A minibinder against an actinomycete HEPN domain protein

The target was a HEPN domain-containing protein from Actinomycetes: MPYRKIVGQLSDVVELLDVADAVVTRNPSLTYLPNTLTYQPFVSAAIVLLCARFEEFLRDAISYALDQYSKSSPPIQLTDLPENVQLHIVQQNMSAALQGRRHGVERSTTVRLSESLRMAHHYVAKRIWSDYAIDTGGNPGPDTVSGLLKLVGVNDVWNRINQDFSQNYTAPQIPGLTRRVIGNPQRELRRIVDVRNSVAHSGAHVPVSSAEVRLDVSFVEHLSGAIYDILQAEADAQCNRLGRTPAPWNPKH

The starting design was a 67-residue minibinder: MKLTKEDLKGKTPEEKLELFIEHADDFPDEVIEKMLEIEDNFVDGDGDFEDQLKDLFDFFDDYLDKD

Predicted complex (target, then binder):
Amino acid sequence: MPYRKIVGQLSDVVELLDVADAVVTRNPSLTYLPNTLTYQPFVSAAIVLLCARFEEFLRDAISYALDQYSKSSPPIQLTDLPENVQLHIVQQNMSAALQGRRHGVERSTTVRLSESLRMAHHYVAKRIWSDYAIDTGGNPGPDTVSGLLKLVGVNDVWNRINQDFSQNYTAPQIPGLTRRVIGNPQRELRRIVDVRNSVAHSGAHVPVSSAEVRLDVSFVEHLSGAIYDILQAEADAQCNRLGRTPAPWNPKH
Amino acid sequence: MKLTKEDLKGKTPEEKLELFIEHADDFPDEVIEKMLEIEDNFVDGDGDFEDQLKDLFDFFDDYLDKD
């Protein structure tokens, strides 16, 4: 359910933007909103939350894709995948298992050993292991996207996304915003994440409007859908190559 | 319960890893630390994972020989 989940979660981002607009459209002396509320903190919170939801989507989508390999009929085993994909899966899961600290929690040497031995065991048993949290490093930028999609065997990631956008994306018309042409989705994601990073380090004074963040919401929604479709297409291609029946993927709608 | 050389005799790599997982809580701290150090080499390399597993198994065999 990773795509439907992020689409639902984007309503929270839109709600912050609706509050920001309510602050601007009201006379502070005549509204029920406290005079101390300002526009920019809500816009800044919205872009921080947008990036957090996209980062969560990336982890959920990769984990889902790896699970779907294991649910094919007959199940795809690790050694059925191209050797570079096998190595990427094992190395990423081993690296995660060996971390001394994850999500702010220290991990004992015994836990690290037990988990890393389980990764080695899955490799030797030729099983795909997908239960580990994929590490996005708190930075869901373009290189993170391409690196994660390589875990499921996807290459040429940004060219495929560019093609999807050129064919299938129409930027919405947003009141108060001159239409922004999205010519390069990779650059757009980098810009969005750079704005989030500026907000996270310097507070809520980034010069971006609620209308611009509404466009960014539309962009991230489409990007998430394109990534989900690319992952499904790769799973179908691997199943076809191996003579397997692919597991059904949850519909985007 | 201490894992012995007889327990590992004739075992496949998969069976050895199952035994290591089952007995990991019983390993001395210095053994655990060395095993983790060996496994770190796999993450940093682009080499053959099976060669790196051999290093792990060889280390543990050497440890058991000293007991």
């Amino acid at each position: 359910m990773p795509y439907r989940k992020i689409v639902g979660q984007l309503s929270d981002v839109v709600e912050l933007l609706d509050v920001a607009d309510a602050v601007v459209t009201r006379n502070p002396s005549l509204t029920y909103l406290p005079n101390t509320l300002t526009y920019q903190p809500f816009v800044s919170a919205a872009i921080v939350l947008l990036c957090a939801r996209f980062e969560e989507f990336l982890r959920d989508a990769i984990s889902y894709a790896l699970d779907q390999y294991s649910k094919s009929s007959p199940p795809i085993q690790l050694t059925d995948l191209p050797e570079n994909v096998q190595l990427h899966i094992v190395q990423q899961n081993m690296s995660a298992a060996l971390q001394g600290r994850r999500h702010g929690v220290e991990r004992s040497t015994t836990v690290r050993l037990s988990e890393s031995l389980r990764m080695a065991h899955h490799y030797v048993a030729k099983r795909i292991w997908s239960d580990y949290a994929i590490d996005t490093g708190g930075n869901p930028g373009p290189d993170t996207v391409s690196g994660l999609l390589k875990l499921v065997g996807v290459n040429d990631v940004w060219n495929r996304i560019n093609q999807d956008f050129s064919q299938n994306y129409t930027a919405p018309q947003i009141p108060g915003l001159t239409r922004r042409v999205i010519g390069n989705p990779q650059r757009e994601l980098r810009r969005i994440v750079d704005v989030r990073n500026s907000v996270a380090h310097s507070g809520a004074h980034v010069p971006v409007s609620s209308a611009e963040v509404r466009l960014d919401v539309s962009f991230v929604e489409h990007l998430s859908g394109a990534i989900y479709d690319i992952l499904q297409a790769e799973a179908d291609a691997q199943c076809n190559r191996l003579g397997r029946t692919p597991a059904p993927w949850n519909p985007k709608h | 319960m201490k894992l012995t050389k007889e327990d590992l005799k004739g075992k496949t790599p998969e069976e050895k890893l199952e035994l290591f997982i089952e007995h990991a809580d019983d390993f001395p701290d210095e053994v655990i630390e060395k095993m983790l150090e060996i496994e770190d080499n796999f993450v940093d390399g682009d080499g053959d994972f099976e060669d790196q597993l051999k290093d792990l198994f060889d280390f543990f065999d050497d440890y058991l020989d000293k007991d």

The site lay on target helices, between Leu87 and Ala125, and mixed nonpolar side chains such as Met94, Leu113 and Leu117 with polar ones such as Gln91, Thr110 and His121. Below, residues numbered above 67 are the target's, and the rest are the binder's. All structures were predicted, and every effect was computed from the modelled interface, not measured. Each variant was compared with the baseline, the best design up to that point.

The first swap was glutamate 18 to aspartate, in the binder's first helix, where Glu18 lay against the target's His121 and hydrogen-bonded to it. The modelled interface was far less stable, and no reliable binding arrangement emerged. Aspartate keeps the charge but is one carbon shorter, which may have made His121 harder to reach in this setting.

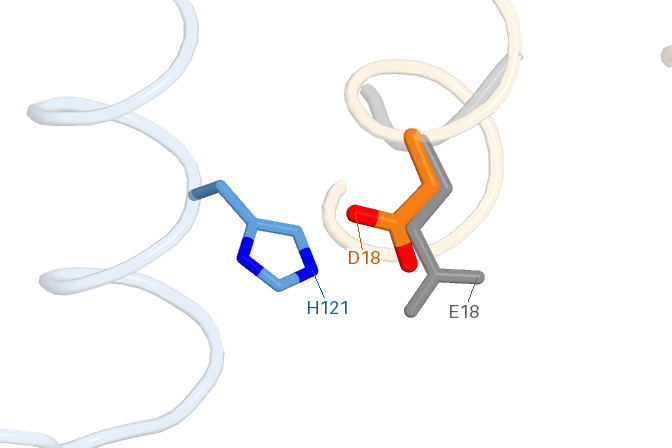
Glutamate 18 to aspartate near His121, overlaid on the earlier pose, with the old side chain gray, the new one orange and target residues blue. Only one of the repeated predictions is pictured each time, with dashes for its possible hydrogen bonds; the text goes by what most predictions agree on, which may be fewer bonds.

The next variant combined glutamate 33 to glutamine, glutamate 39 to aspartate, phenylalanine 42 to leucine and phenylalanine 49 to arginine. Glu33 had grazed Thr109, Glu39 had touched Leu98 and hydrogen-bonded to Ser116, and the phenylalanines had covered the patch around Val90. The combination greatly weakened the predicted interaction, leaving the binder's placement uncertain. A charge in place of Phe49 was a plausible cause, though it was not isolated.

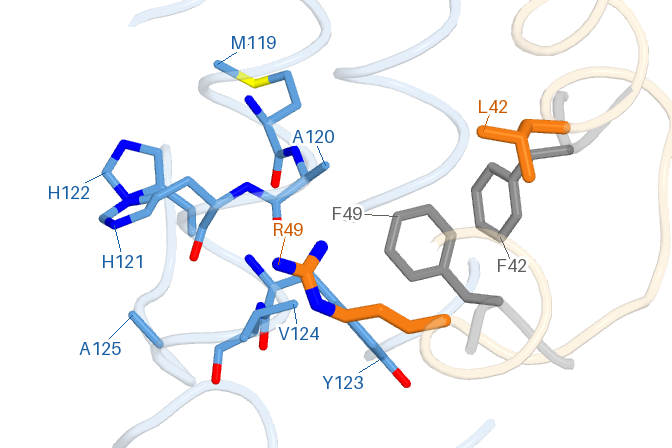
Phenylalanine 49 to arginine and phenylalanine 42 to leucine, overlaid on the earlier pose near Ala120, Tyr123 and Val124.

Phenylalanine 49 to glycine removed a ring in the third helix that had rested on Val90, Met94, Ala120 and Tyr123. Predicted affinity fell steeply, and the model settled on no convincing complex. Glycine probably left this hydrophobic patch uncovered and may also have loosened the helix.

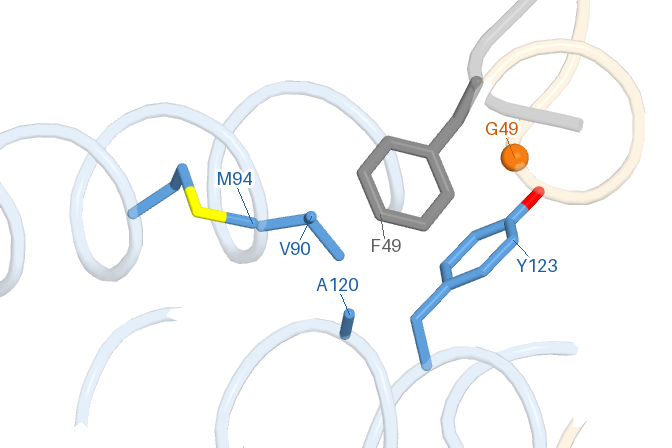
Phenylalanine 49 to glycine, overlaid on the earlier pose beside Val90, Met94, Ala120 and Tyr123.

Leucine 36 to methionine altered a second-helix contact with Thr109, Arg112 and Leu113. Computed affinity was neither appreciably gained nor lost, and Leu36 stayed. Met36 lay against Leu98 instead. The binder picked up contacts with Thr110 and Ser114 while losing others, including the hydrogen bond to Ser116, so the changes may have cancelled.

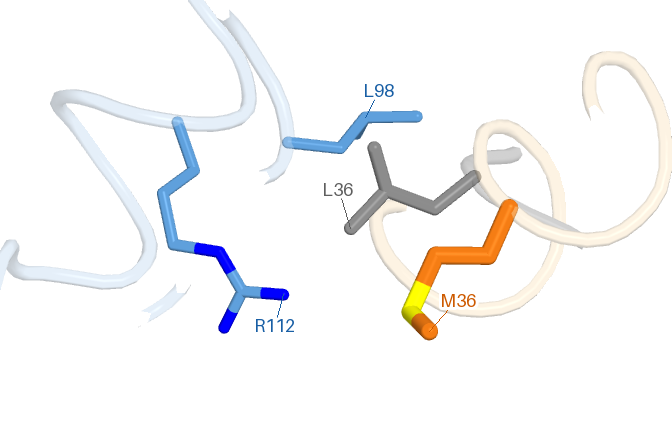
Leucine 36 to methionine near Leu98 and Arg112, with the old binder overlaid on the new pose.

Leucine 17 to alanine shortened a first-helix side chain that had nestled among Ala120, His121 and Val124. This variant would be expected to bind far more weakly than the baseline, and it could not be placed with confidence. A methyl group was presumably too small to fill the space.

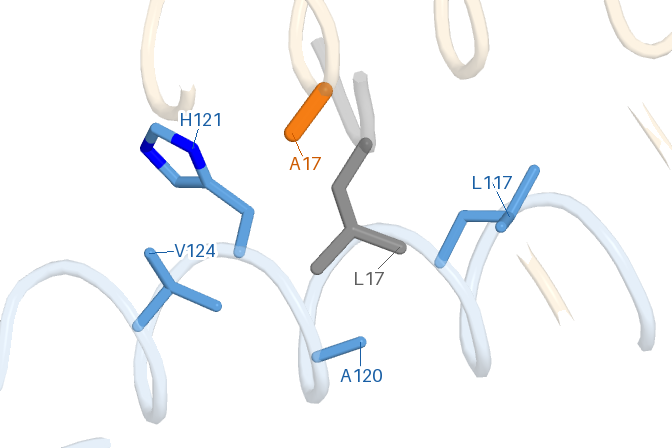
Leucine 17 to alanine beside Leu117, Ala120, His121 and Val124.

Alanine 24 to isoleucine enlarged a first-helix residue that had only brushed Thr110 and Leu113. Following the swap, the modelled complex was more stable, and this became the baseline. Ile24 pressed against Thr110, Leu113 and Ser114, probably filling space that alanine had left empty. Elsewhere, Asp40 formed a salt bridge with Arg112, while Phe27 left Leu113 and Glu39 lost its hydrogen bond to Ser116.

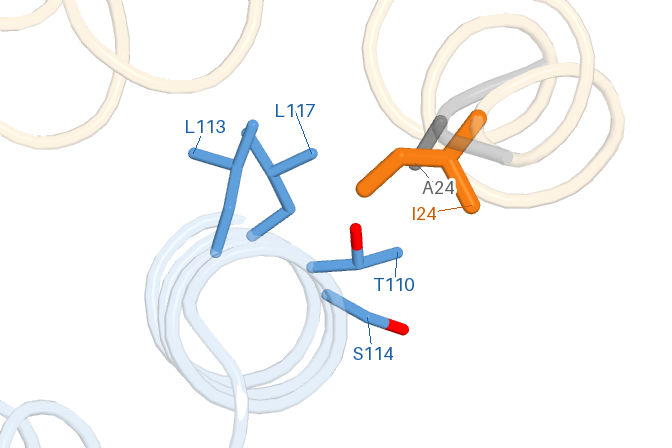
Alanine 24 to isoleucine beside Thr110, Leu113, Ser114 and Leu117.

Glutamate 14 to aspartate changed a first-helix residue that had leaned on His121 and Ala125. The predicted interface was much less stable. Asp14 only skimmed these residues and Val124, and Glu18 lost its hydrogen bond to His121. The shorter side chain seemed to offer too little surface to the histidine.

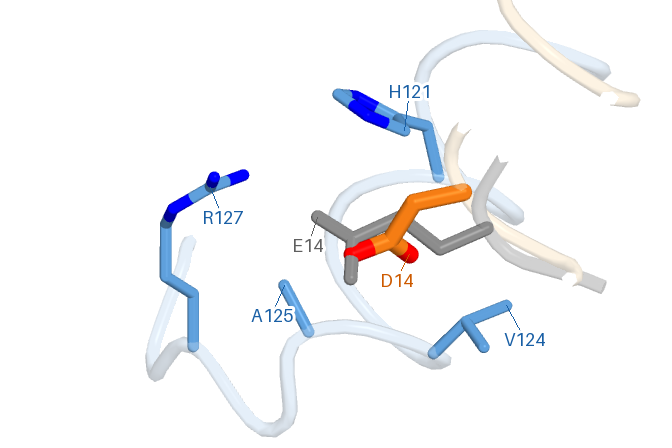
Glutamate 14 to aspartate near His121, Val124, Ala125 and Arg127.

Another variant joined isoleucine 24 to tyrosine, glutamate 33 to glutamine, methionine 35 to leucine and phenylalanine 42 to leucine. Ile24 and Met35 had both met Leu113, Glu33 had grazed Thr109, and Phe42 had rested on Gln91 and Met94. Together the swaps severely weakened the computed interaction, and no dependable pose was found. Tyrosine may have overfilled the space at position 24, but the other swaps could also have contributed.

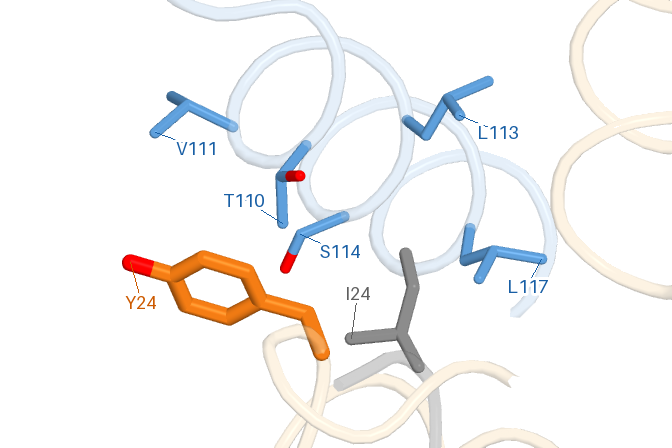
Isoleucine 24 to tyrosine beside Thr110, Leu113, Ser114 and Leu117.

Isoleucine 32 to leucine reshaped a second-helix side chain that had spanned Thr109, Thr110 and Leu113. Predicted affinity went down. Leu32 kept only Leu113, and Phe20 came away from Leu117, although Glu14 gained a salt bridge with Arg127. Losing touch with the threonines probably mattered, since the swap left size and hydrophobicity much the same.

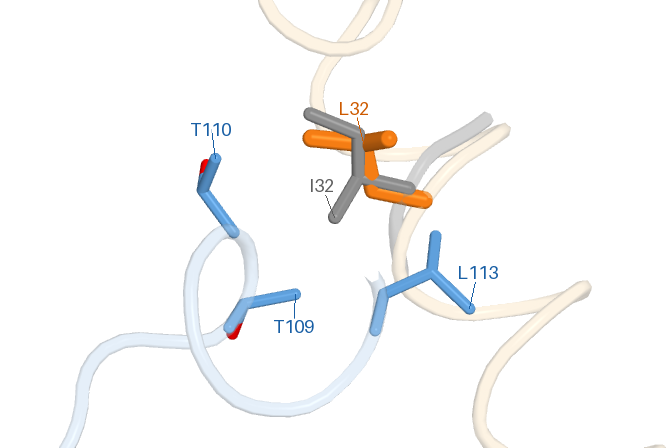
Isoleucine 32 to leucine beside Thr109, Thr110 and Leu113.

Glutamate 14 to lysine, isoleucine 32 to glutamate, glutamate 39 to methionine and glutamate 50 to glutamine came together. Glu14 had touched His121 and Ala125, Ile32 the threonines and Leu113, and Glu39 Met94, Leu98 and Ser116, while Glu50 had hydrogen-bonded to Tyr123. Affinity was gained in the prediction, and all four swaps entered the baseline.

Lys14 stayed on His121, and Gln50 kept the bond to Tyr123. Glu32 hydrogen-bonded to Thr110 while still touching Leu113, and Met39 lay across Met94, Ser116 and Leu117. Glu33 now bonded to Thr109, and the backbone at Val43 and Gly45 to Gln91, though the Arg112 salt bridge disappeared. Pairing polar groups with the threonines and taking a charge off a greasy surface may both have helped, but no single swap could be credited.

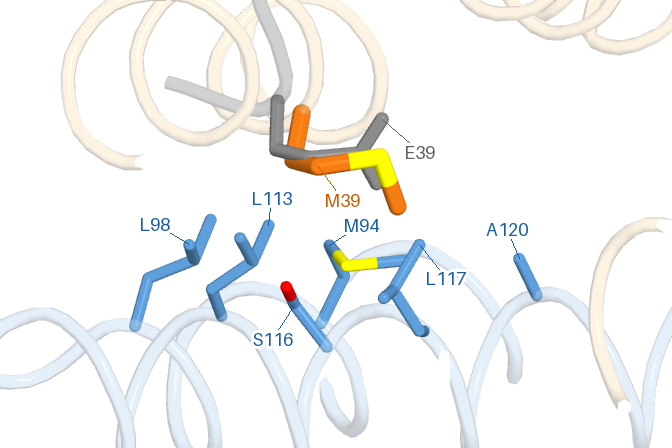
Glutamate 39 to methionine among Met94, Leu98, Ser116 and Leu117.

Glutamine 52 to methionine changed a third-helix residue with no lasting target contact. One would expect this variant to bind more weakly than the baseline. Met52 hardly reached Met94, and although Phe49 gained Ala120 and Val124, the backbone bonds to Gln91 were lost. A small shift in seating may have cost more than it brought.

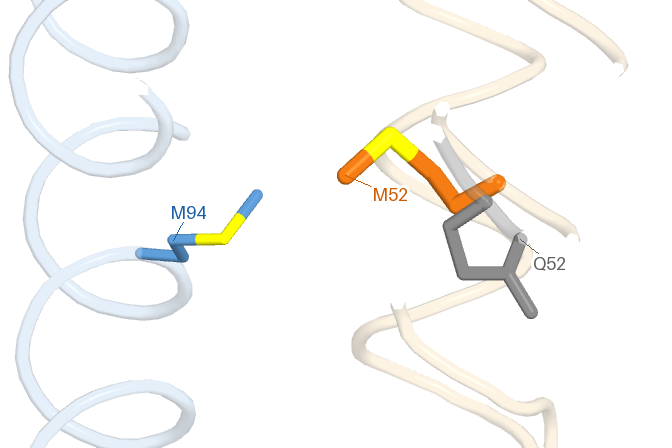
Glutamine 52 to methionine near Met94.

Leucine 17 to tyrosine was then combined with glutamate 32 to isoleucine, glutamine 50 to asparagine and leucine 53 to alanine. Leu17 had sat among Ala120, His121 and Val124, Glu32 had bonded to Thr110, and Gln50 and Leu53 had engaged Tyr123. The computed complex was far less stable, with no trustworthy orientation. Crowding at position 17 and poorer reach toward Tyr123 were possible causes that could not be separated.

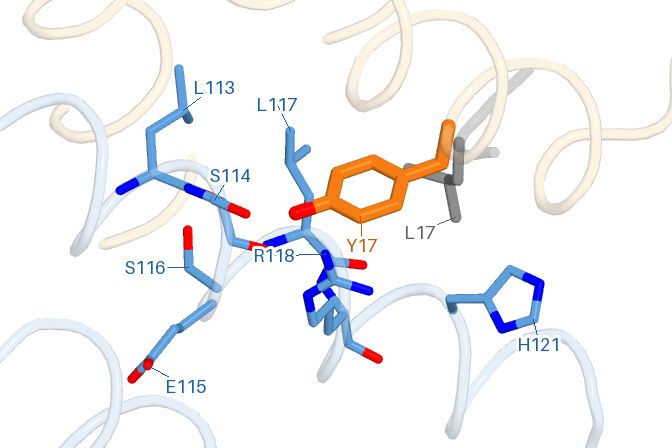
Leucine 17 to tyrosine, overlaid on the earlier pose near Leu117, Arg118 and His121.

Glutamate 18 to phenylalanine replaced the hydrogen-bonding partner of His121 with a ring. The modelled interface was less stable. Phe18 scarcely met the histidine, and the backbone bonds to Gln91 also vanished. The position seemed to need a hydrogen-bond acceptor more than bulk.

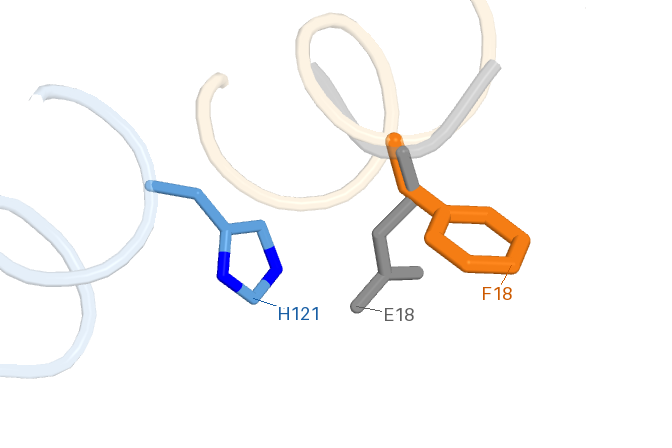
Glutamate 18 to phenylalanine beside His121.

A further variant carried methionine 35 to phenylalanine, leucine 36 to tyrosine, phenylalanine 42 to tyrosine and glutamine 50 to valine. Met35 and Leu36 had shared Leu113, Phe42 had touched Met94, and Gln50 had bonded to Tyr123. These swaps sharply weakened the predicted interaction, and the binder had no clear placement. Adjacent rings may have crowded Leu113, and valine could not supply the hydrogen bond, but neither effect was tested alone.

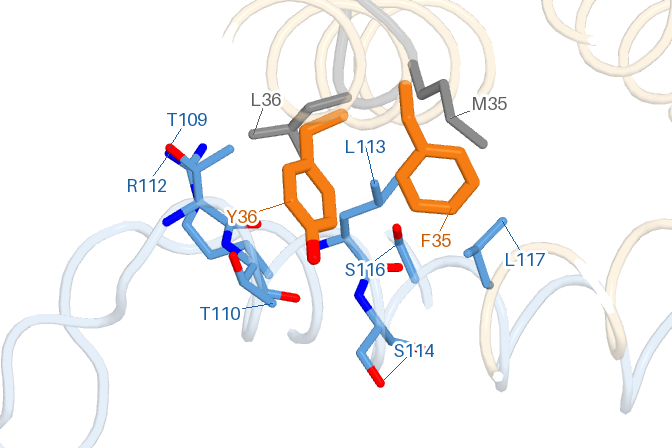
Leucine 36 to tyrosine and methionine 35 to phenylalanine, overlaid on the earlier pose near Thr109, Arg112 and Leu113.

Lysine 14 to glutamate, glutamate 18 to aspartate, phenylalanine 42 to methionine and glutamine 50 to leucine altered contacts with His121, Met94 and Tyr123. Predicted affinity dropped. Glu14 lay on His121, Val124 and Ala125, and Asp18 kept the histidine hydrogen bond, so aspartate could reach it in this background. Met42 made no steady contact, Leu50 traded a hydrogen bond for packing on Tyr123 and Val124, and the Gln91 backbone bonds were lost. Any of these losses might have explained the decline.

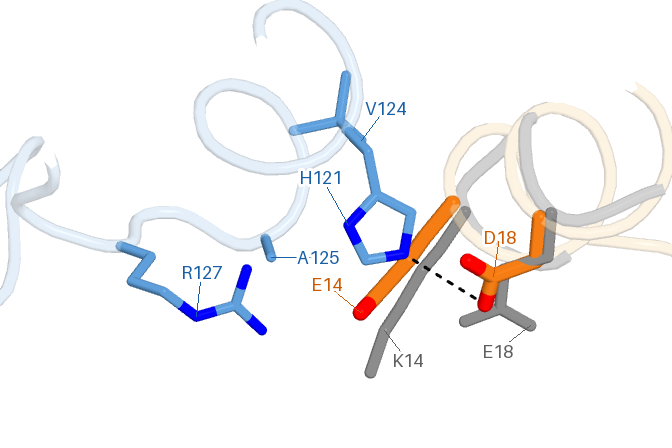
Lysine 14 to glutamate and glutamate 18 to aspartate near His121, Val124, Ala125 and Arg127.

Lysine 14 to leucine and glutamate 18 to glycine, both at His121, were joined by phenylalanine 20 to asparagine and glutamate 33 to arginine. Phe20 had rested on Leu117, and Glu33 had bonded to Thr109. Much of the computed affinity was lost. Leu14 only brushed Tyr123, Gly18 only brushed Ala120 and Val124, and neither Asn20 nor Arg33 held a contact. The binder appeared to have slipped as several supports went at once.

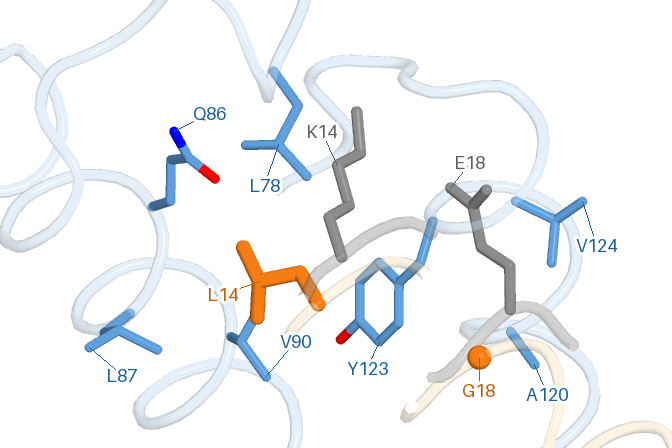
Lysine 14 to leucine and glutamate 18 to glycine near Ala120, Tyr123 and Val124, with the old binder overlaid on the new pose.

The best design overall carried Lys14, Ile24, Glu32, Met39 and Gln50. Its interface was confidently modelled, and its predicted binding was far better than that of the starting design: MKLTKEDLKGKTPKEKLELFIEHIDDFPDEVEEKMLEIMDNFVDGDGDFQDQLKDLFDFFDDYLDKD

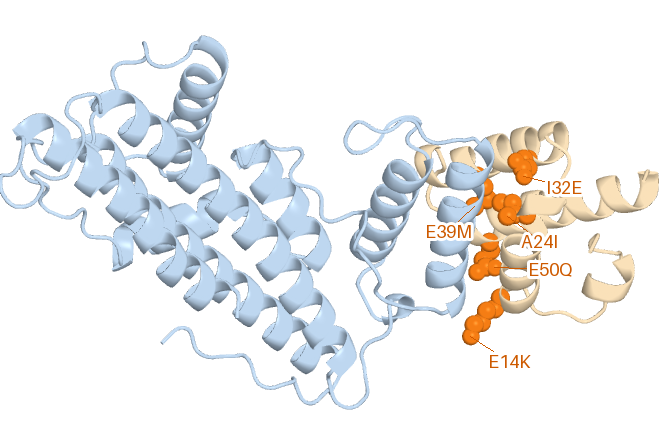
The final complex, with the target pale blue, the binder pale orange and side chains that differ from the start as orange spheres.

For this target, the predictions favored well-fitted hydrophobic side chains bordered by hydrogen bonds. Single swaps gave the firmest evidence, supporting leucine at binder position 17 against Ala120 and Val124, isoleucine at 24 against Leu113, and phenylalanine at 49 against Val90 and Tyr123. Around His121 they favored a long side chain at 14 and glutamate at 18. Leucine and methionine served about equally at 36.

With less certainty, since the swaps came in groups, the predictions favored methionine at 39, phenylalanine at 20 and 42, glutamates at 32 and 33 to bond with the threonines, and a hydrogen-bonding partner for Tyr123 at 50. They argued against emptying positions 17 or 49, aspartate at 14, leucine at 32, and combinations that introduced bulky rings around Leu113. Several variants predicted to be weaker also lost the backbone bonds to Gln91, which made those worth watching even after a distant swap.